# A nanobody on the surface of zebrafish WDR83

The surface we are looking at belongs to WD repeat domain-containing protein 83 from Danio rerio. Our nanobody covers a patch made mostly of loops, where charged side chains lie among hydrophobic ones.

Here is the target: MAFPQPRPQAPQLPQHLWRTVDCQQGAVRAVRFNADGNYLLTCGSDKSLKLWSVSRGTLLKTYSGHGYEVLDADGSYDNSQLCSCSSDKTVILWDVASGQVTRKLRGHAGKVNCVQFNEEATVMLSGSIDGTVRCWDTRSRRMEPIQILDESQDGISSLKVSEHELLTGSVDGRVRRYDLRMGQLQVDYIGSPITCVCFSRDGQCTLSSSLDSTVRLLDKSTGEMLGEYSGHVNKGYKLDCCLTDKDTHVLSCSEDGHVYYWDLVEGSLTLKLPVGKAVVQSLSFHPTEPRLLTSMEGRVQVWGAEPEDAAENES

And here is the starting nanobody: QVQLVETGGGLVQPGGSLRLSCTASGFTFSTYWMNWVRQAPGKGLEWLSGISSGGSYTSYADSVKGRFTISRDNAKNTLYLQMNSLQPDDTAVYFCARSEWYGDSHLGYFDYWGQGTQVTVSS

Predicted structure:
């Protein structure tokens, strides 16, 4: 097993503020790039989901239909559909162009913390404080889940899908990786409530953040801990973590108003990015470029690797 | 609607033990974090302990760590606080409170509170 190798040249890290968007959605609980990185989604405590152009910073569409806060969202690979989840215990599938609700899916017994399409957008996966992950067929008129995963002893806080694998994080302190084709499950015990999980870009590692204010990098196949990153504050919020576009650095939100960057291999703090004076609740890293989204209260900020005037192409 | 009712308070001698209960109704108890908070006479609110919705994670204020144990029975919609080695400065009104997410000894946002139960520790 191996760490992703750092590039020989200096890494490009998004540390320059390009844009601030006042979303008018109350607190923004989650911010997400779409699959190609040209659009972003904002999940509002005012019950709205909004779609924005990243390059122009302009609102494209508002999606209304949830009865309570929107907690997470995802866009399909072809930009035709959105999914979202809410404290109203539902998952909604939206048609992007019309803004219409295609499906409003019930069944979770508590708030739904996370949602994502699979790669082909044939399935939505949702995770809830009720401790279940539910799989929903996007093409079927059936309103029942096609599968329910109930191994977790406490709430589900985060999930990510990559190819045929599902990665989940639970308040029970465990990261679970399901092979959805083979029906196999691997469990890695972290020991503190998990707030966010993700895969490395090369698919060899998993990353998890937890309420002990620690982010951990594990070898996917063996469960061996390869890195441990701390110094930030994560004690009472579902905060996001991620890896950079080239797997050179680990990022985490923090309750102290910063985004922390650590060198993946050395584990040393590289940058403590000041976002503001409140909890930085969500972040999203661009799929292929050194671009970062952050949310803090009702504002979303777009960060780039070069000063603002370098963002000359707005198309 | 949402109701939280504490029971089990009373008078106890120093060094004694007491078990508080909080019965919940009007919501799906098993999908919320629960907390115990106390208020001593003439003092502000002091968070004591929290427990996750499934019961797998608990946290405690330093003032009660090792002496108090939080637990829950989701089948009975009931939250518990086992209090051992009680001292006169544990005298307070004890409240149970519901929250969305709470993993630390510091202030969380509690959206519903019980009426409280009096605990008095004296000779």

Numbering runs sequentially along each chain, without an antibody scheme. Every structure and every change in binding comes from a computer model, not from measurement.

At the outset, the binder's CDR2 surrounds target D154 with hydrogen bonds, while CDR1 and CDR3 each rest a tryptophan on target V171. Each mutant is built on the running best and compared with it.

## CDR1 and CDR2

We begin with W33A, which removes the CDR1 tryptophan lying against target V171. The substitution is predicted to be neutral, so we keep the starting design. The alanine makes no lasting contact, while binder E100 now meets target K111. Apparently the large ring is dispensable here.

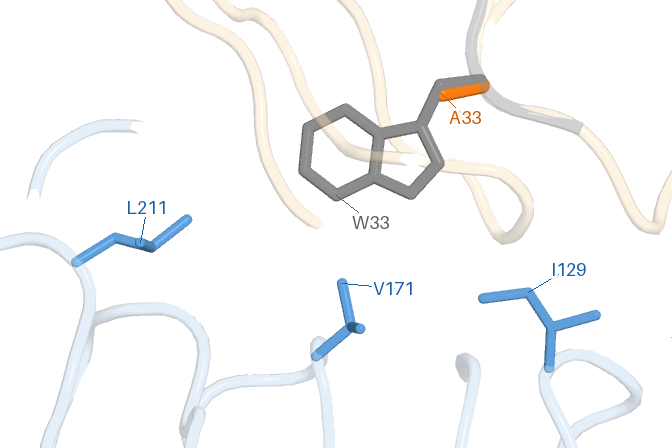
W33A near target I129, V171 and L211, with the old side chain in gray, the new one in orange and target residues in blue. Here and below, any dashes link polar atoms that lie close in one sampled model; some don't hold up in repeat predictions, and the text doesn't count them.

Now take T31S/Y57V. Binder T31 sits against target A109, G110 and D130, and binder Y57 against target P193. Predicted affinity decreases sharply. The pose shifts: S31 hydrogen-bonds to the backbone of target K111, V57 touches target V171 and P193, and binder G55 loses its backbone hydrogen bond to target D154. The smaller side chains may seat the loops less well, though we cannot separate their effects.

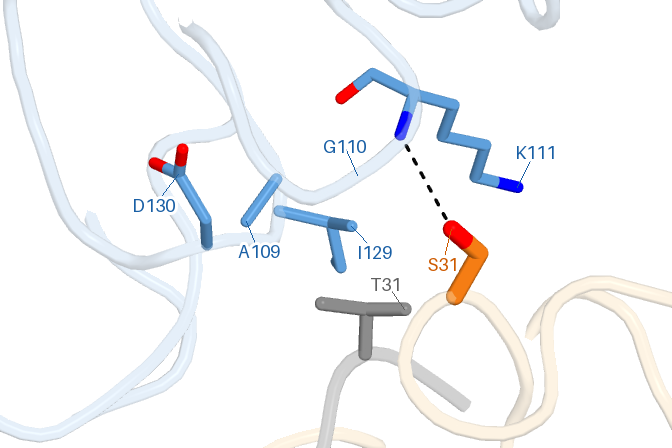
T31S beside target A109, G110, K111 and D130.

## CDR3 and the flank of CDR2

In CDR3, W101I replaces the other tryptophan on target V171. The predicted effect is slightly negative. Isoleucine only grazes target K111, so it probably gives up packing and offers little in exchange.

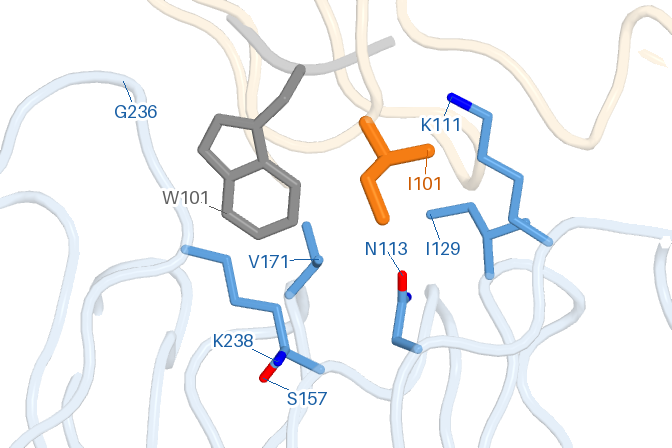
W101I among target K111, I129 and V171.

G103W/H106Y changes a glycine that brushes target G236 and a histidine with no regular partner. Predicted affinity holds about level. W103 leans on target Y237 and binder W101 adds target S157 and T195, while Y106 stays free. The contacts do not explain why this extra packing brings no gain.

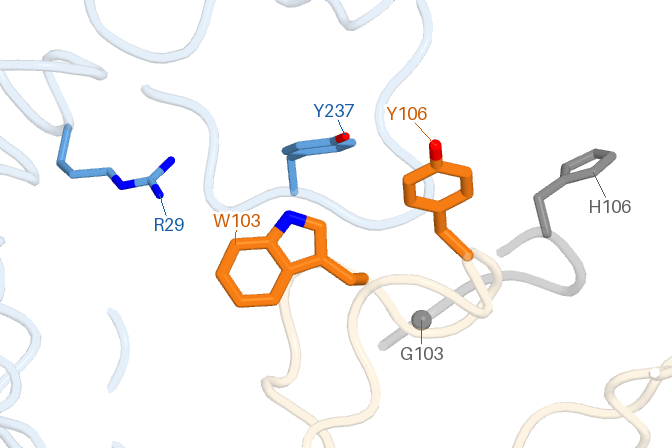
G103W/H106Y with target R29 and Y237, the old binder overlaid on the new pose.

Y102E/S105L/L107Y alters three CDR3 residues, none in steady contact with the target. The combination is predicted to be neutral. E102 reaches target Y237 and Q281, Y107 lies against target Y237 and V279, and binder Y109 hydrogen-bonds to target R29. Meanwhile binder T31 leaves target A109, so gains and losses may cancel.

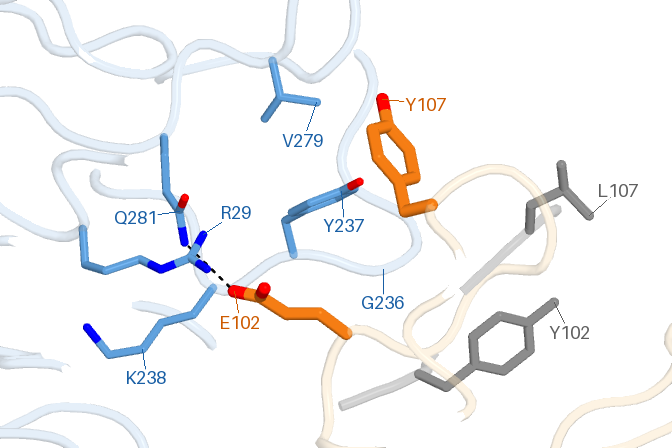
Y102E/L107Y near target Y237, V279 and Q281, the old binder overlaid on the new pose.

S59Y/W101D pairs a change at a CDR2 serine that has no target partner with another replacement of the tryptophan on target V171. Predicted affinity increases, and this becomes the running best. D101 forms a salt bridge with target K111, binder Y102 gains target L211, and Y59 makes no stable contact. Unlike isoleucine, aspartate complements the lysine's charge. That is a plausible explanation, but neither substitution is tested alone.

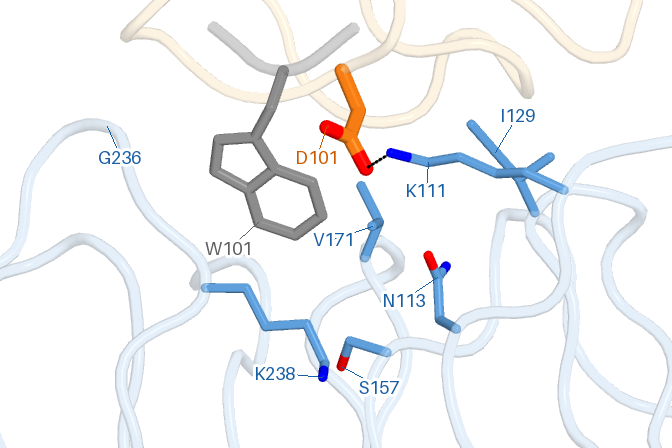
W101D with target K111, N113 and V171.

## The CDR1 edge and the CDR2 turn

In S30R/S56T, binder S30 starts without a partner, while S56 hydrogen-bonds to target D154 and touches target D172. The predicted effect is slightly positive, and we carry both forward. R30 skims target A109 and D130, and T56 keeps the serine's contacts while adding target Q153. The extra methyl group may help, as may a positive charge near an aspartate.

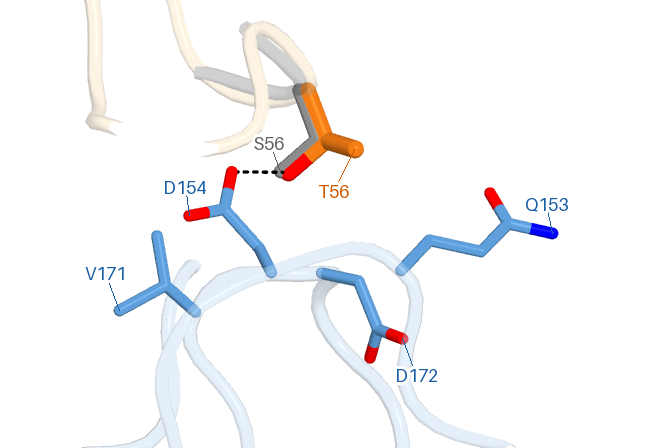
S56T beside target Q153, D154 and D172.

## Along the CDR3 loop

Consider Y102E/D104E. In the running best, Y102 nestles among target L211, G236, Y237 and K238, and D104 hydrogen-bonds to target Y237. The pair is predicted to be deleterious. E102 forms a salt bridge with target K111 as binder D101 loses its own, and E104 rests on target Y237 and K238. We seem to have exchanged one salt bridge for another while giving up aromatic packing.

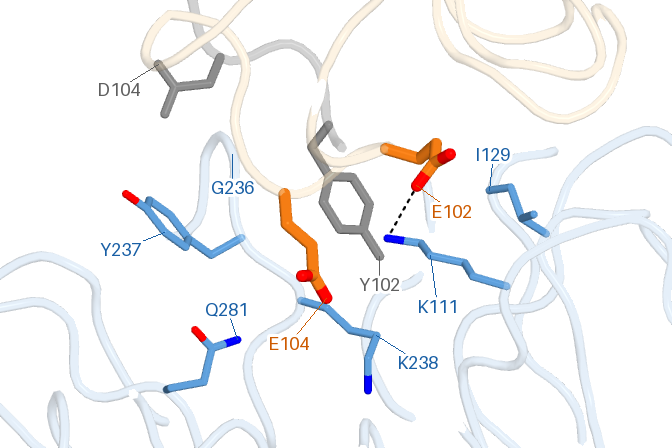
Y102E/D104E near target K111, Y237 and K238, the old binder overlaid on the new pose.

D104E/S105M again lengthens the aspartate bonded to target Y237, and also replaces an unengaged serine. Predicted affinity hardly moves. M105 finds target L211, and the loop makes new hydrogen bonds to the backbone of target K235 and G236. These may simply compensate for the lost bond to target Y237.

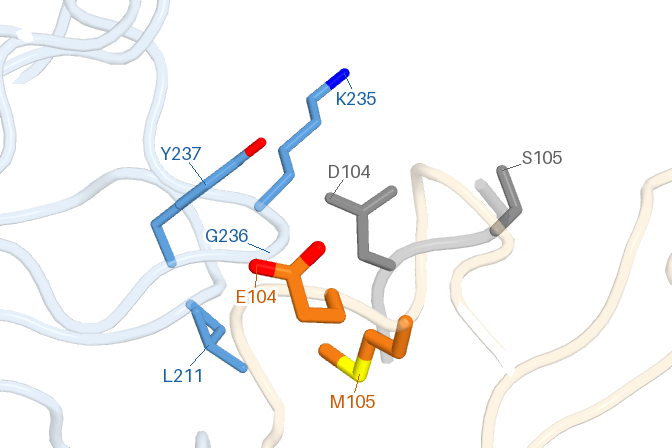
D104E/S105M with target L211, G236 and Y237, the old binder overlaid on the new pose.

D104E/H106F/L107S combines that same change at the target Y237 contact with substitutions at two positions lacking steady partners. The predicted effect is negligible. F106 settles against target L211 and G236, while E104 and S107 have no lasting contact. Again, new packing may only balance a lost hydrogen bond.

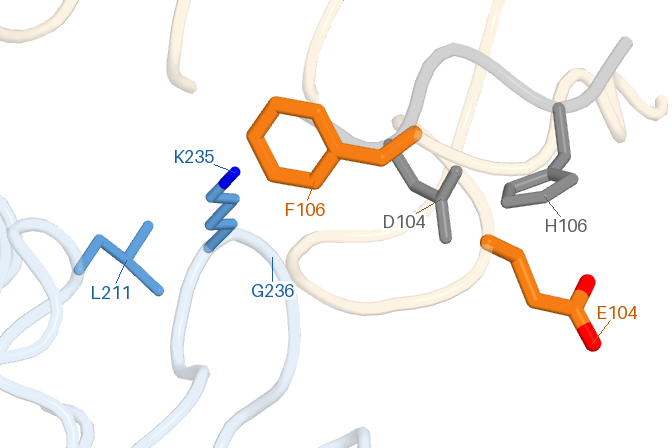
D104E/H106F near target L211, K235 and G236, the old binder overlaid on the new pose.

Y102E/G103W/D104E/H106F replaces the tyrosine and aspartate that meet target Y237, along with the uninvolved glycine and histidine. This mutant is predicted to be neutral, and the running best stands. W103 contacts target S157, V171, Y237 and K238, and F106 touches target K235 and G236. E102 pairs with target K111 and E104 with target R29. Binder D101 switches from that lysine to the arginine and lies near the like charge of target E69. Since Y102E/D104E alone lowers predicted affinity, the two added aromatics together appear to make up the loss.

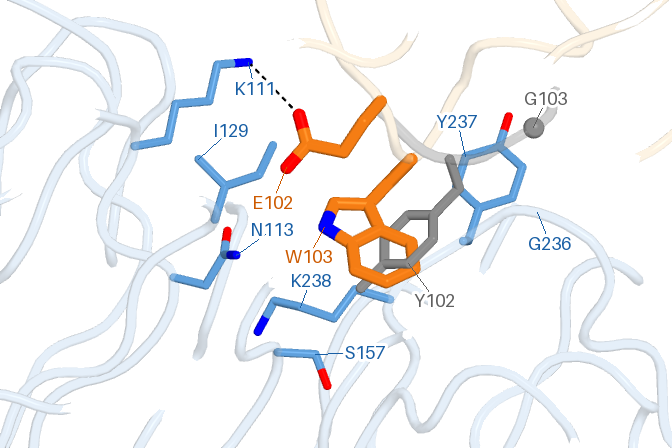
Y102E/G103W among target K111, S157, Y237 and K238.

With Y102E/S105M, we change the tyrosine lying between target L211 and Y237, plus the free serine. Here predicted affinity decreases. M105 reaches target R29, G236 and Y237, but E102 ends up near target E69, and binder D101 loses its salt bridge to target K111. Charge repulsion and the missing ring are likely contributors.

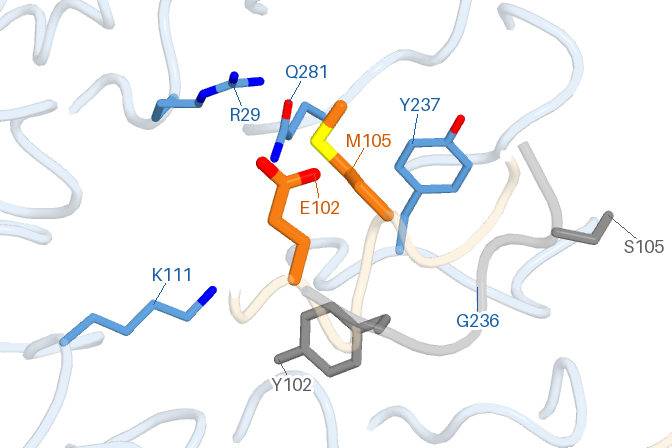
Y102E/S105M with target R29, K111 and Y237, the old binder overlaid on the new pose.

Y102E/G103W/D104E/S105L changes the same tyrosine and aspartate at target Y237, together with the glycine and serine, which lack steady contacts. It is predicted to be slightly beneficial and becomes the running best. The pose shifts, and W103 fits among target S157, V171, L211, Y237 and K238. E102 forms a salt bridge with target K111 and E104 with target R29, while both E104 and L105 make backbone hydrogen bonds to target G236. The tryptophan plausibly takes over the tyrosine's packing as the acids find partners, but the gain belongs to the set.

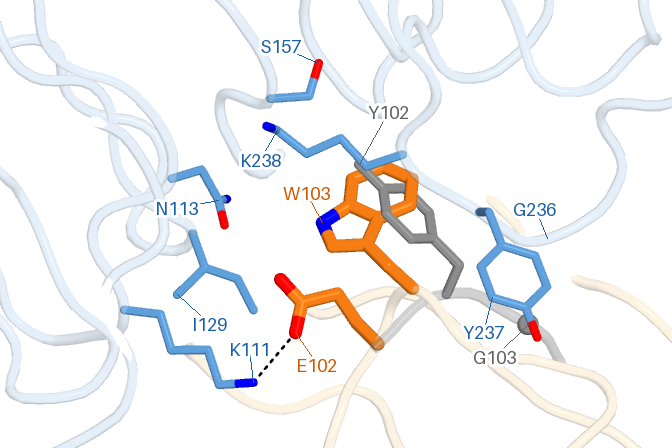
Y102E/G103W beside target K111, I129, S157 and Y237.

## The sides of CDR3

S99L/H106Y changes a serine with no target partner and a histidine that now just reaches target E255. Predicted affinity is essentially unchanged, so neither is kept. L99 remains unengaged, Y106 lies on target K235, and binder E100 hydrogen-bonds to target Y68. Losing the salt bridge from binder D101 to target K111 may offset these additions.

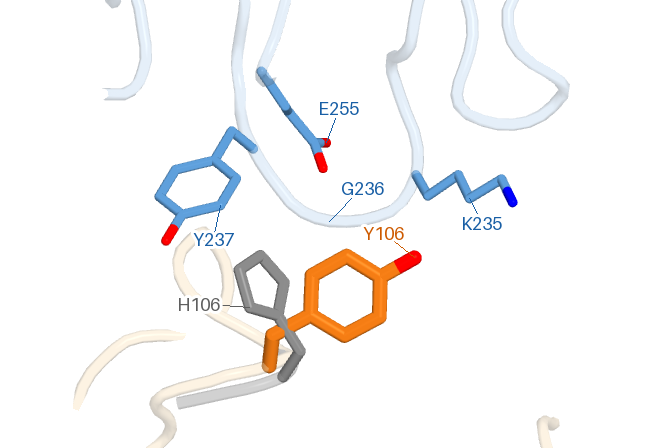
H106Y near target K235 and E255.

H106F alone replaces that histidine at the edge of target E255. The predicted effect is neutral, and the histidine stays. Phenylalanine makes the same glancing contact. Binder D101 again loses its bridge to target K111, which suggests that this bridge is dispensable with binder E102 next door.

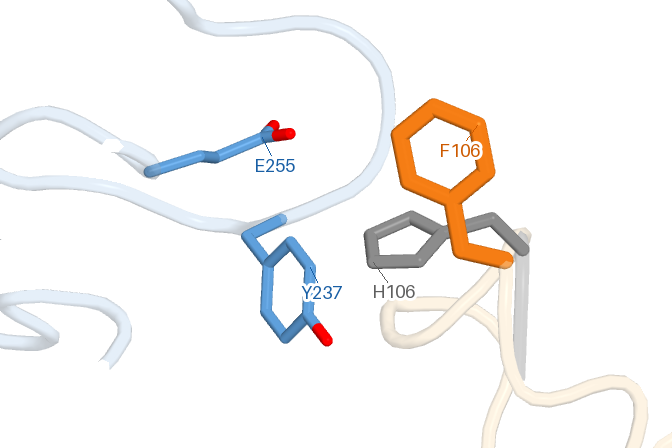
H106F with target Y237 and E255.

## The whole interface

The best design overall carries S30R/S56T/S59Y/W101D/Y102E/G103W/D104E/S105L. Its predicted affinity is far above that of the start, and its interface is modelled with confidence.

Here is its sequence: QVQLVETGGGLVQPGGSLRLSCTASGFTFRTYWMNWVRQAPGKGLEWLSGISSGGTYTYYADSVKGRFTISRDNAKNTLYLQMNSLQPDDTAVYFCARSEDEWELHLGYFDYWGQGTQVTVSS

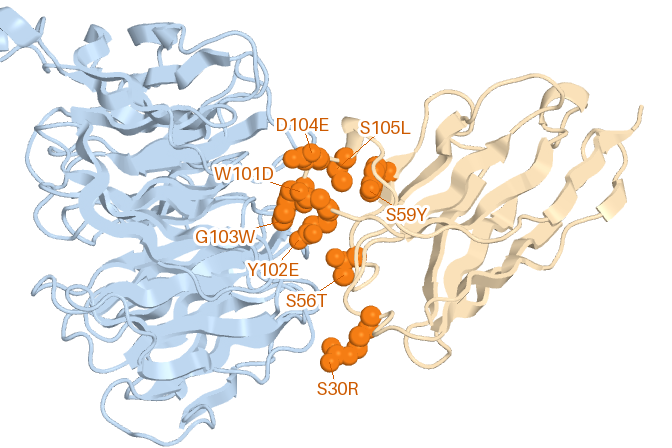
The final complex, with the target in pale blue, the binder in pale orange and side chains that differ from the start as orange spheres.

So what does this target want? The predictions favor designs that keep small CDR2 residues at positions 52 to 56 hydrogen-bonded to target D154, with binder T31 and Y57 packing on either side. In CDR3, they favor a combination: acids at 101, 102 and 104 facing target K111 and R29, a large aromatic at 103 between target V171, L211 and Y237, and a backbone at 104 and 105 that pairs with target G236. Binder positions 33, 99 and 106 appear tolerant of the substitutions tried.

The predictions argue against shrinking binder T31 and Y57 together and, mildly, against isoleucine at 101. They also disfavor trading a well-packed Y102 for an acid unless another aromatic takes over its packing, and they suggest caution in placing acids near target E69. Added contacts alone often leave predicted affinity where it was.